The target is a DUF2846 domain-containing protein from Bradyrhizobium.

Target sequence: MQILALKPGYGRVYFTRPGELTGSAIQPEIRMNNEVVGRSVPGGFSYVDRPPGKYAVTTATEVENAVTFQLSAGETKYIKTTVTPGILVGHVTPTLEFPEQGQSDISRLRYVGPKF

Starting nanobody, numbered sequentially along the chain: QVQLQESGGGLVQAGESLRLSCAASGGTSGINTMGWFRQAPGKEREFVASIYVGSGTTYAMDFVKGRFTISRDNSKNTLYLQMNSLKPEDTAVYYCAALVRRRRGGFITYDYYWGQGTQVTVSS

Co-folded model of the target and the binder:
């Protein structure tokens, strides 16, 4: 089992990470409104379902530039996490993706979230 | 507001090439990602390829890999899709899209912009 049906009345947020080798040891926690919701694992994806509302996404290596968005019931958002250069270590930086691109990315990634 | 205008679509024979263009105008500062999407009759819109404006890094779906090349002329704010070895299955309306990154305090938001589309028809 990899992907459950979306809970009625909720929205979904996917988190993806490309399978690239550069920076592959850097696998930070992903937080949404400061709650740990997953981990950025190369080649993986995970997701959470949440009530409608405003959300801010950070990773443990990119805390200053939270990505914010409104999540509506029935809506799906896709947050791609990628390694970007840092002074001493790379940062895993969240970005919002086109939904259609995010959907395509999921088909090429493995589920790394909690089992249901 | 970012405005996107596609051009270059048309009717071609299988095996031929087309180059699509997408001119971006308006508030183009902050364009983070541009991409090409397509929608065939009766199907959902699907992602074809994208380019990150800052790094120039590109991504393309496997079904077009080796045949389609996405590129961008930063000086003209114009996105291209070079389509080679076209097949009837490539028949679709092709859309240009942009994701525009906005900074507001310690927060980042994104806005989506879409062009009107350009028809590509590949006959066998």
């Amino acid at each position: 089992m990899q992907i459950l049906a979306l809970k009625p009345g909720y929205g979904r947020v996917y988190f993806t990470r490309p399978g690239e080798l550069t920076g592959s040891a850097i696998q930070p926690e992903i937080r949404m409104n400061n709650e740990v919701v997953g981990r950025s694992v190369p080649g993986g994806f995970s997701y959470v379902d949440r009530p409608p509302g405003k959300y801010a996404v950070t990773t443990a290596t990119e805390v200053e530039n939270a990505v914010t968005f409104q999540l509506s019931a029935g809506e799906t958002k896709y947050i791609k996490t990628t390694v970007t250069p840092g002074i001493l270590v790379g940062h895993v930086t969240p970005t919002l993706e086109f939904p259609e691109q995010g959907q395509s990315d999921i088909s090429r990634l493995r589920y790394v979230g909690p089992k249901f | 507001q970012v405005q996107l205008q596609e051009s270059g679509g048309g009717l071609v024979q299988a095996g031929e090439s087309l180059r699509l263009s997408c001119a971006a105008s308006g508030g183009t500062s902050g364009i983070n990602t541009m991409g090409w999407f397509r929608q065939a009759p009766g199907k959902e819109r699907e992602f074809v390829a994208s380019i990150y404006v800052g790094s120039g890094t590109t991504y393309a779906m496997d079904f077009v890999k080796g045949r389609f090349t996405i590129s961008r002329d930063n000086s003209k704010n114009t996105l291209y899709l070079q389509m080679n070895s076209l097949k009837p299955e490539d028949t679709a309306v092709y859309y240009c899209a942009a994701l525009v990154r906005r900074r507001r305090g310690g927060f980042i938001t994104y806005d989506y912009y879409w062009g009107q589309g350009t028809q590509v028809t590949v006959s066998s």

None of these binders has been made or assayed, so every structure and every effect on binding is a computed prediction.

## Candidate 1

The binder receives p.Thr33Met in CDR1, with p.Arg103Gly and p.Thr109Val in CDR3. Predicted affinity decreases sharply. In the starting design, our first incumbent, Thr33 and Thr109 only graze target Phe98 and Thr68, respectively, whereas Arg103 hydrogen-bonds to target Asn65. The candidate has no reliable pose, but glycine cannot supply that side-chain bond and may also loosen the loop.

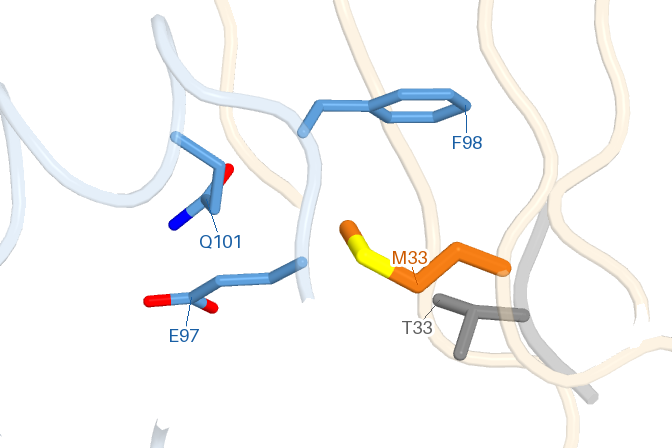
The p.Thr33Met change beside target Glu97, Phe98 and Gln101, with the old side chain gray, the new one orange and target residues blue. These views use one predicted model apiece and draw its polar contacts as dashes; the text counts only contacts that most of the models share.

## Candidate 2

With p.Tyr52Asp in CDR2 and p.Leu99Phe and p.Arg104Gly in CDR3, the nanobody is predicted to bind much worse. The incumbent's Tyr52 hydrogen-bonds to target Lys80 and Glu97, Leu99 lies against target Glu97 and Phe98, and Arg104 has no lasting partner. No clear placement emerges. Aspartate is shorter than tyrosine and could repel the target's glutamate, while phenylalanine may crowd leucine's space.

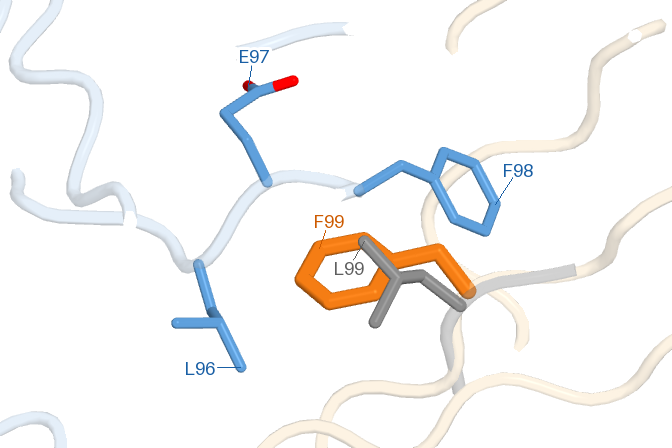
The p.Leu99Phe change, overlaid on the incumbent's pose, near target Leu96, Glu97 and Phe98.

## Candidate 3

Pairing p.Thr33Leu with p.Ile108Val in CDR3 makes the design far less likely to bind, by the model. Binder Ile108 pairs its backbone with target Ala66 and Thr68 and rests against target Asn65 and Val67. Valine could keep the backbone bonds and Thr33 had little contact to lose, so the contacts do not explain why the pose becomes uncertain.

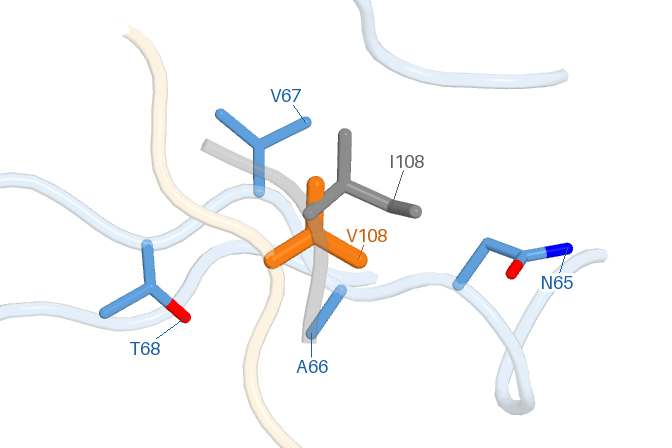
The p.Ile108Val change alongside target Asn65 through Thr68.

## Candidate 4

This candidate combines p.Asn32His in CDR1 with p.Phe107Asn and p.Ile108Thr in CDR3. Predicted affinity increases, and it becomes the incumbent. His32 reaches target Thr95, whereas asparagine had no steady partner. Asn107 retains contact with target Thr68 but gives up Ala66. Thr108 preserves the backbone pairing, although it and Arg103 both let go of target Asn65. The new CDR1 contact may outweigh these losses, but no change is tested alone.

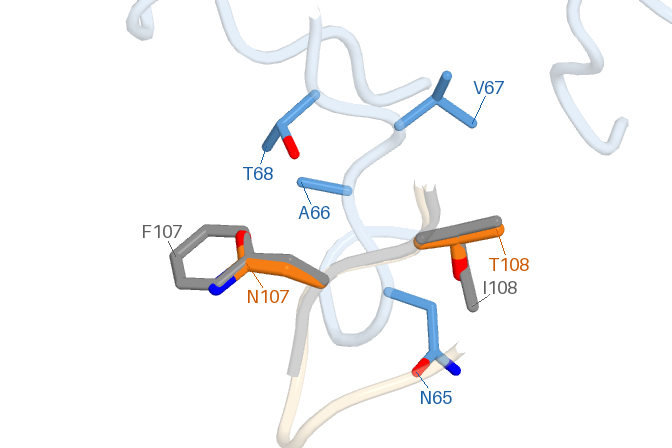
The p.Ile108Thr and p.Phe107Asn changes beside target Asn65 through Thr68.

## Candidate 5

Next come p.Tyr59Gly in CDR2 and the reversion p.Thr108Ile. The result is predicted to bind better and takes over as incumbent. Gly59 forfeits tyrosine's hydrogen bond to target Lys80, but Ile108 and Arg103 regain target Asn65. Binder Tyr52 adds a bond to target Gln101 and Trp114 meets target Phe98, while Gly106 loses its backbone bond to target Ala66. Isoleucine's larger nonpolar side chain plausibly covers this strand edge better than threonine.

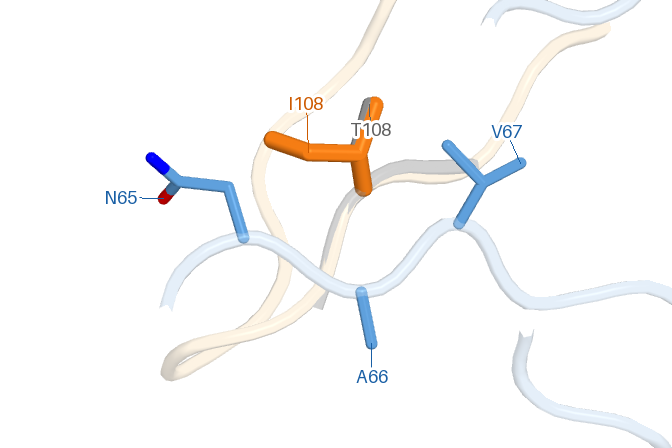
The p.Thr108Ile change next to target Asn65, Ala66 and Val67.

## Candidate 6

Three CDR3 changes, p.Arg103Leu, p.Asn107Ile and p.Tyr112Phe, lower predicted affinity greatly. In the incumbent, Arg103 bonds to target Asn65 and Asn107 touches target Thr68. Tyr112 covers target Leu96, Phe98 and Pro99 and bonds to the backbone of target Glu97. All three replacements remove side-chain hydrogen-bonding groups, which may be why the model cannot settle on a pose.

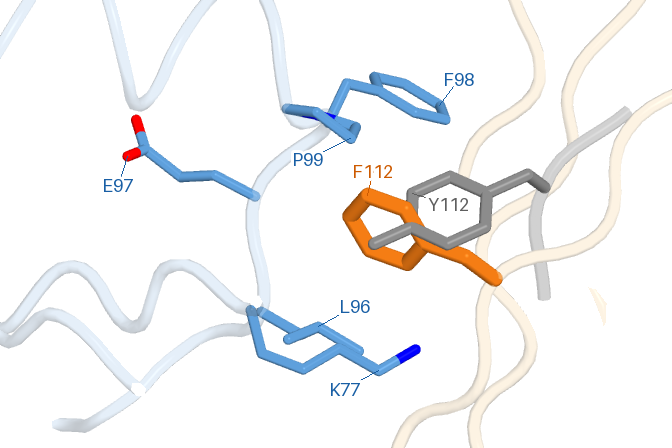
The p.Tyr112Phe change near target Leu96 through Pro99.

## Candidate 7

Here the changes are p.Thr33Met, p.Gly59Tyr and p.Thr109Val. By the model, binding is more likely, and all three pass into the new incumbent. Met33 extends threonine's contact with target Phe98 to target Glu97 and Gln101, as suits a long, flexible side chain. The restored Tyr59 lies against target Gln101 and Ser104, hydrogen-bonding to the latter, while Val109 still only brushes target Thr68. His32 gains a bond to the backbone of target Leu96, although framework Arg45 loses its salt bridge to target Glu100.

Candidate 1 also contained Met33 and Val109. This casts suspicion on its p.Arg103Gly, though the backgrounds differ.

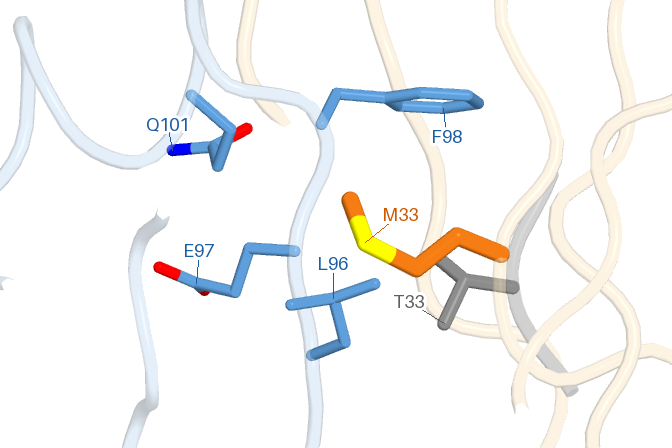
The p.Thr33Met change among target Leu96, Glu97, Phe98 and Gln101.

## Candidate 8

A design bearing p.Ser50Arg in CDR2, with p.Ala98Val and p.Ile108Val in CDR3, is predicted to bind far worse. The incumbent's small Ser50 fits against target Phe98 and bonds to target Gln101, and binder Ala98 grazes the same phenylalanine. With no trustworthy pose, crowding by arginine is only an inference. Valine at 108 also shortens the side chain covering target Asn65 and Val67.

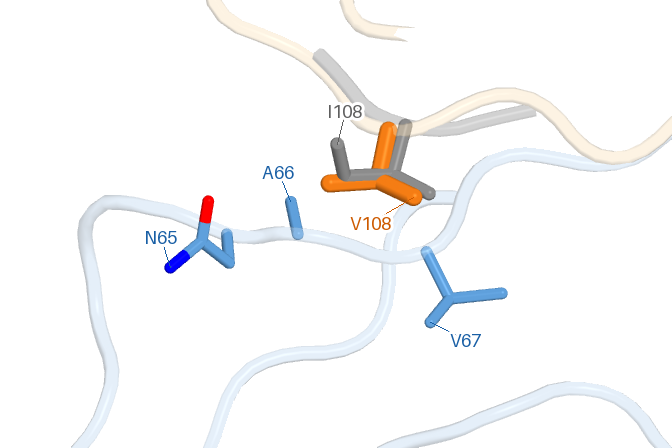
The p.Ile108Val change beside target Asn65, Ala66 and Val67.

## Candidate 9

After p.Gly35Asp in CDR1, p.Tyr52Phe and p.Tyr112Arg, predicted affinity decreases steeply. Binder Gly35 and Tyr112 both border target Phe98, so the replacements would bring charges near a hydrophobic ring. Phe52 lacks the hydroxyl that bonds to target Lys80 and Glu97. Any of these could explain why the model finds no convincing complex.

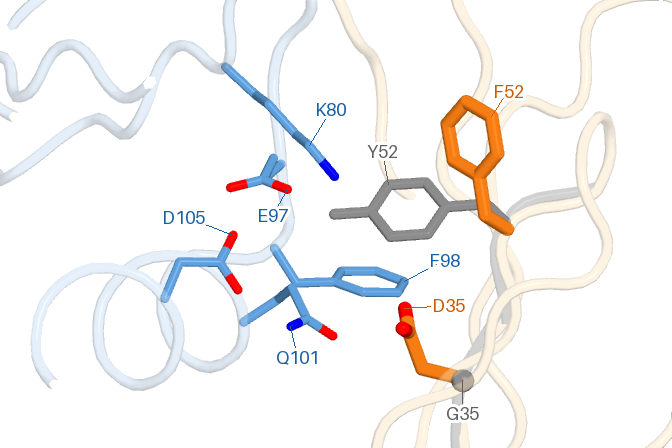
The p.Tyr52Phe and p.Gly35Asp changes, overlaid on the incumbent's pose, near target Lys80, Glu97, Phe98 and Gln101.

## Candidate 10

The model rates the combination of p.Ser50Tyr and p.Val109Leu much less likely to bind. Its placement is unresolved. Val109 has only a glancing contact with target Thr68, so the likelier problem is a large ring where serine fitted beside target Phe98 and Gln101.

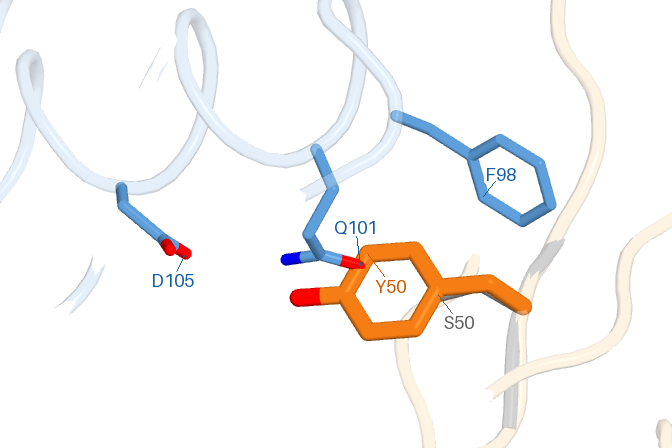
The p.Ser50Tyr change, overlaid on the incumbent's pose, near target Phe98, Gln101 and Asp105.

## Candidate 11

Introducing p.Ser50Val and p.Ile108Tyr brings a large decrease in predicted affinity. Val50 loses serine's hydrogen bond to target Gln101 and its contact with target Phe98. Tyr108 keeps the backbone pairing but no longer covers target Val67. Binder His32 also disengages from target Thr95 and Leu96, and the return of the Arg45 salt bridge to target Glu100 apparently cannot compensate.

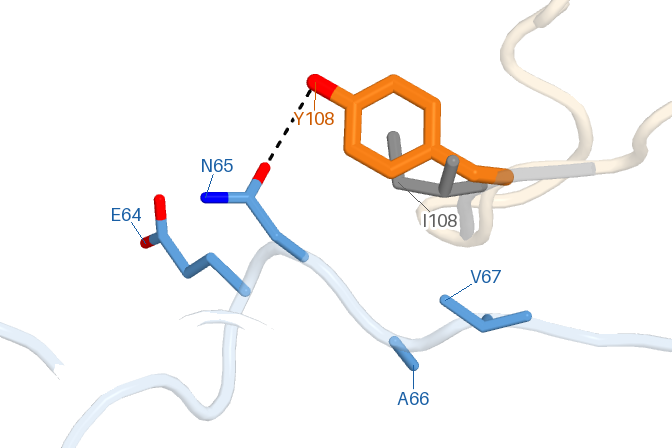
The p.Ile108Tyr change alongside target Glu64 through Val67.

## Candidate 12

With the CDR3 changes p.Gly106Glu and p.Tyr110Trp, the candidate is predicted to bind much worse. Gly106 grazed target Glu64, and Glu106 merely grazes target Lys54 instead. Tyr110 spanned target Val67, Thr95 and Leu96; tryptophan keeps only Leu96 and adds a bond to the backbone of target Thr68. Binder Arg103 and Asn107 lose their partners too, suggesting that the added bulk displaces the loop.

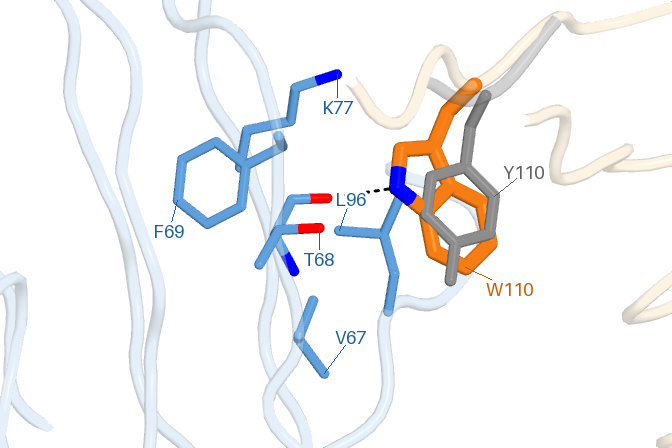
The p.Tyr110Trp change, with the incumbent overlaid on the new pose, near target Val67, Thr68 and Leu96.

## Candidate 13

Predicted affinity falls a long way with p.Met33His, p.Tyr59Leu and p.Tyr112Met. Each replacement preserves only part of its predecessor's role. His33 loses target Glu97, Leu59 touches target Ser104 without a hydrogen bond, and Met112 loses target Leu96. Binder His32 and Leu99 also give up interactions with that leucine, so thinner coverage of the target strand may contribute.

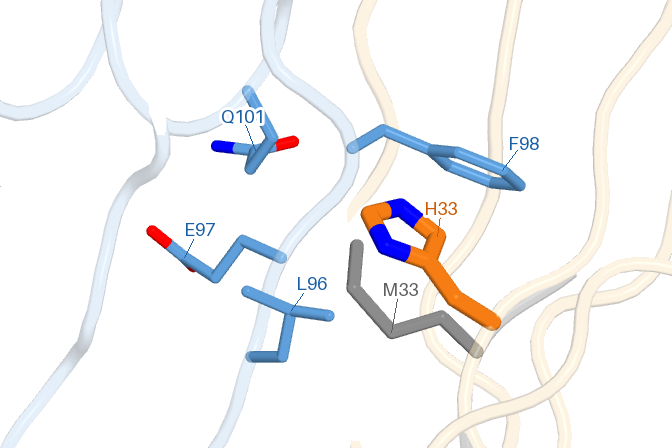
The p.Met33His change near target Leu96, Glu97, Phe98 and Gln101.

## Candidate 14

Changing CDR3 by p.Ala97Phe and p.Leu99Gly leaves a design far less likely to bind, by the model. The incumbent's Ala97 sits against target Phe98, and Leu99 covers target Leu96 through Phe98. No dependable pose results. Phenylalanine probably overfills one spot while glycine leaves a gap at the other.

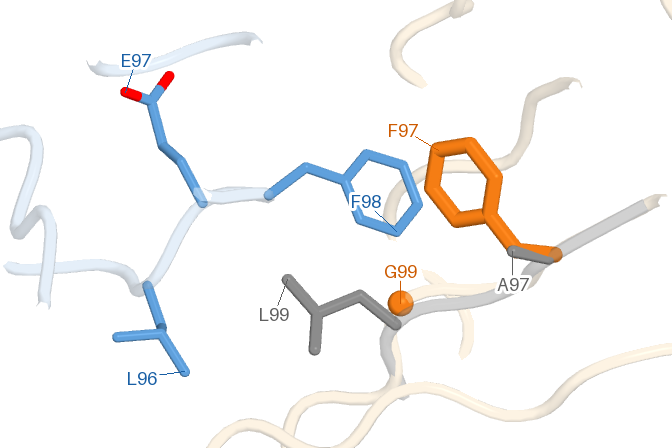
The p.Leu99Gly and p.Ala97Phe changes, overlaid on the incumbent's pose, beside target Leu96, Glu97 and Phe98.

## Candidate 15

This candidate carries p.Tyr59Leu, p.Leu99Met and p.Ile108Tyr. Its predicted binding is much worse. Met99 keeps all of leucine's partners, but Leu59 again lacks the bond to target Ser104, and Tyr108 again misses target Val67. Binder Tyr52 also loses its bond to target Lys80. These losses seem to outweigh new contacts elsewhere, including a bond from Tyr110 to the backbone of target Leu96.

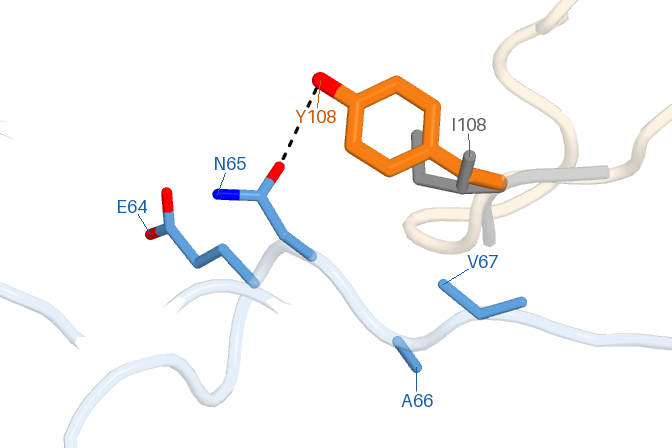
The p.Ile108Tyr change next to target Glu64 through Val67.

## Candidate 16

Together, p.Leu99Phe, p.Arg103Leu and p.Tyr110Phe decrease predicted affinity sharply. The model offers no firm pose. Leu103 cannot reproduce arginine's bond to target Asn65, and Phe99 may fit poorly against target Leu96 through Phe98. Phe110 retains the ring that lay on target Val67, Thr95 and Leu96, so its share of the effect is unclear.

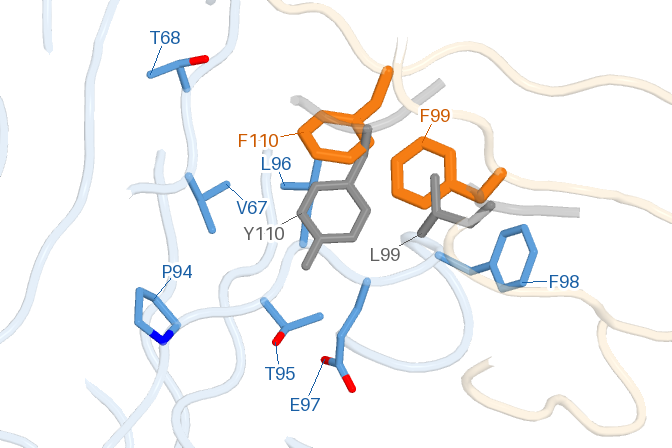
The p.Tyr110Phe and p.Leu99Phe changes near target Val67, Thr68 and Pro94 through Phe98.

## What the predictions favor

Candidate 7 is the best design overall, with a confidently modelled interface and far better predicted binding than the start. Its net changes are p.Asn32His, p.Thr33Met, p.Phe107Asn and p.Thr109Val.

Final sequence: QVQLQESGGGLVQAGESLRLSCAASGGTSGIHMMGWFRQAPGKEREFVASIYVGSGTTYAMDFVKGRFTISRDNSKNTLYLQMNSLKPEDTAVYYCAALVRRRRGGNIVYDYYWGQGTQVTVSS

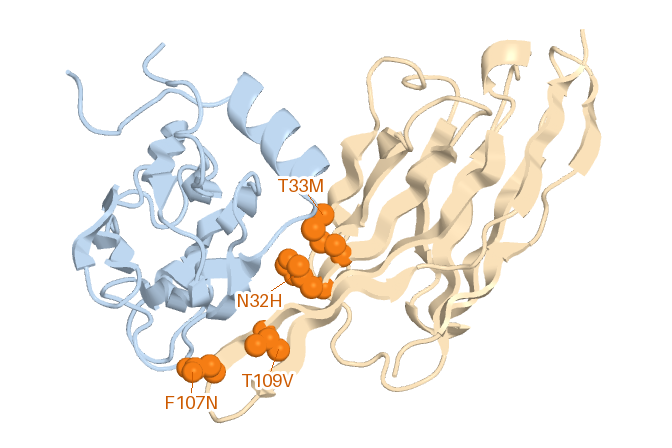
The final complex, with the target pale blue, the binder pale orange and side chains that differ from the start as orange spheres.

Because changes always came in groups, preferences at single positions remain inferences. The predictions favor close nonpolar packing around target Phe98, supplied by binder Met33, Phe37, Ala97, Leu99 and Tyr112. They also favor backbone pairing with target Ala66 and Thr68 at binder position 108, where isoleucine covers target Val67 and neighboring Tyr110 spans the two target strands.

Polar groups complete the modelled fit: a small Ser50 for target Gln101, Tyr52 for target Lys80 and Glu97, Arg103 for target Asn65, and His32 for the backbone of target Leu96. Tyr59 usefully reaches target Ser104, although one improved design manages with glycine there.

The predictions argue against enlarging binder positions 35, 50 and 97, placing new charge beside target Phe98, and exchanging Leu99 or Ile108 for aromatic residues. They also discourage stripping the hydrogen-bonding groups from Ser50, Tyr52 and Arg103.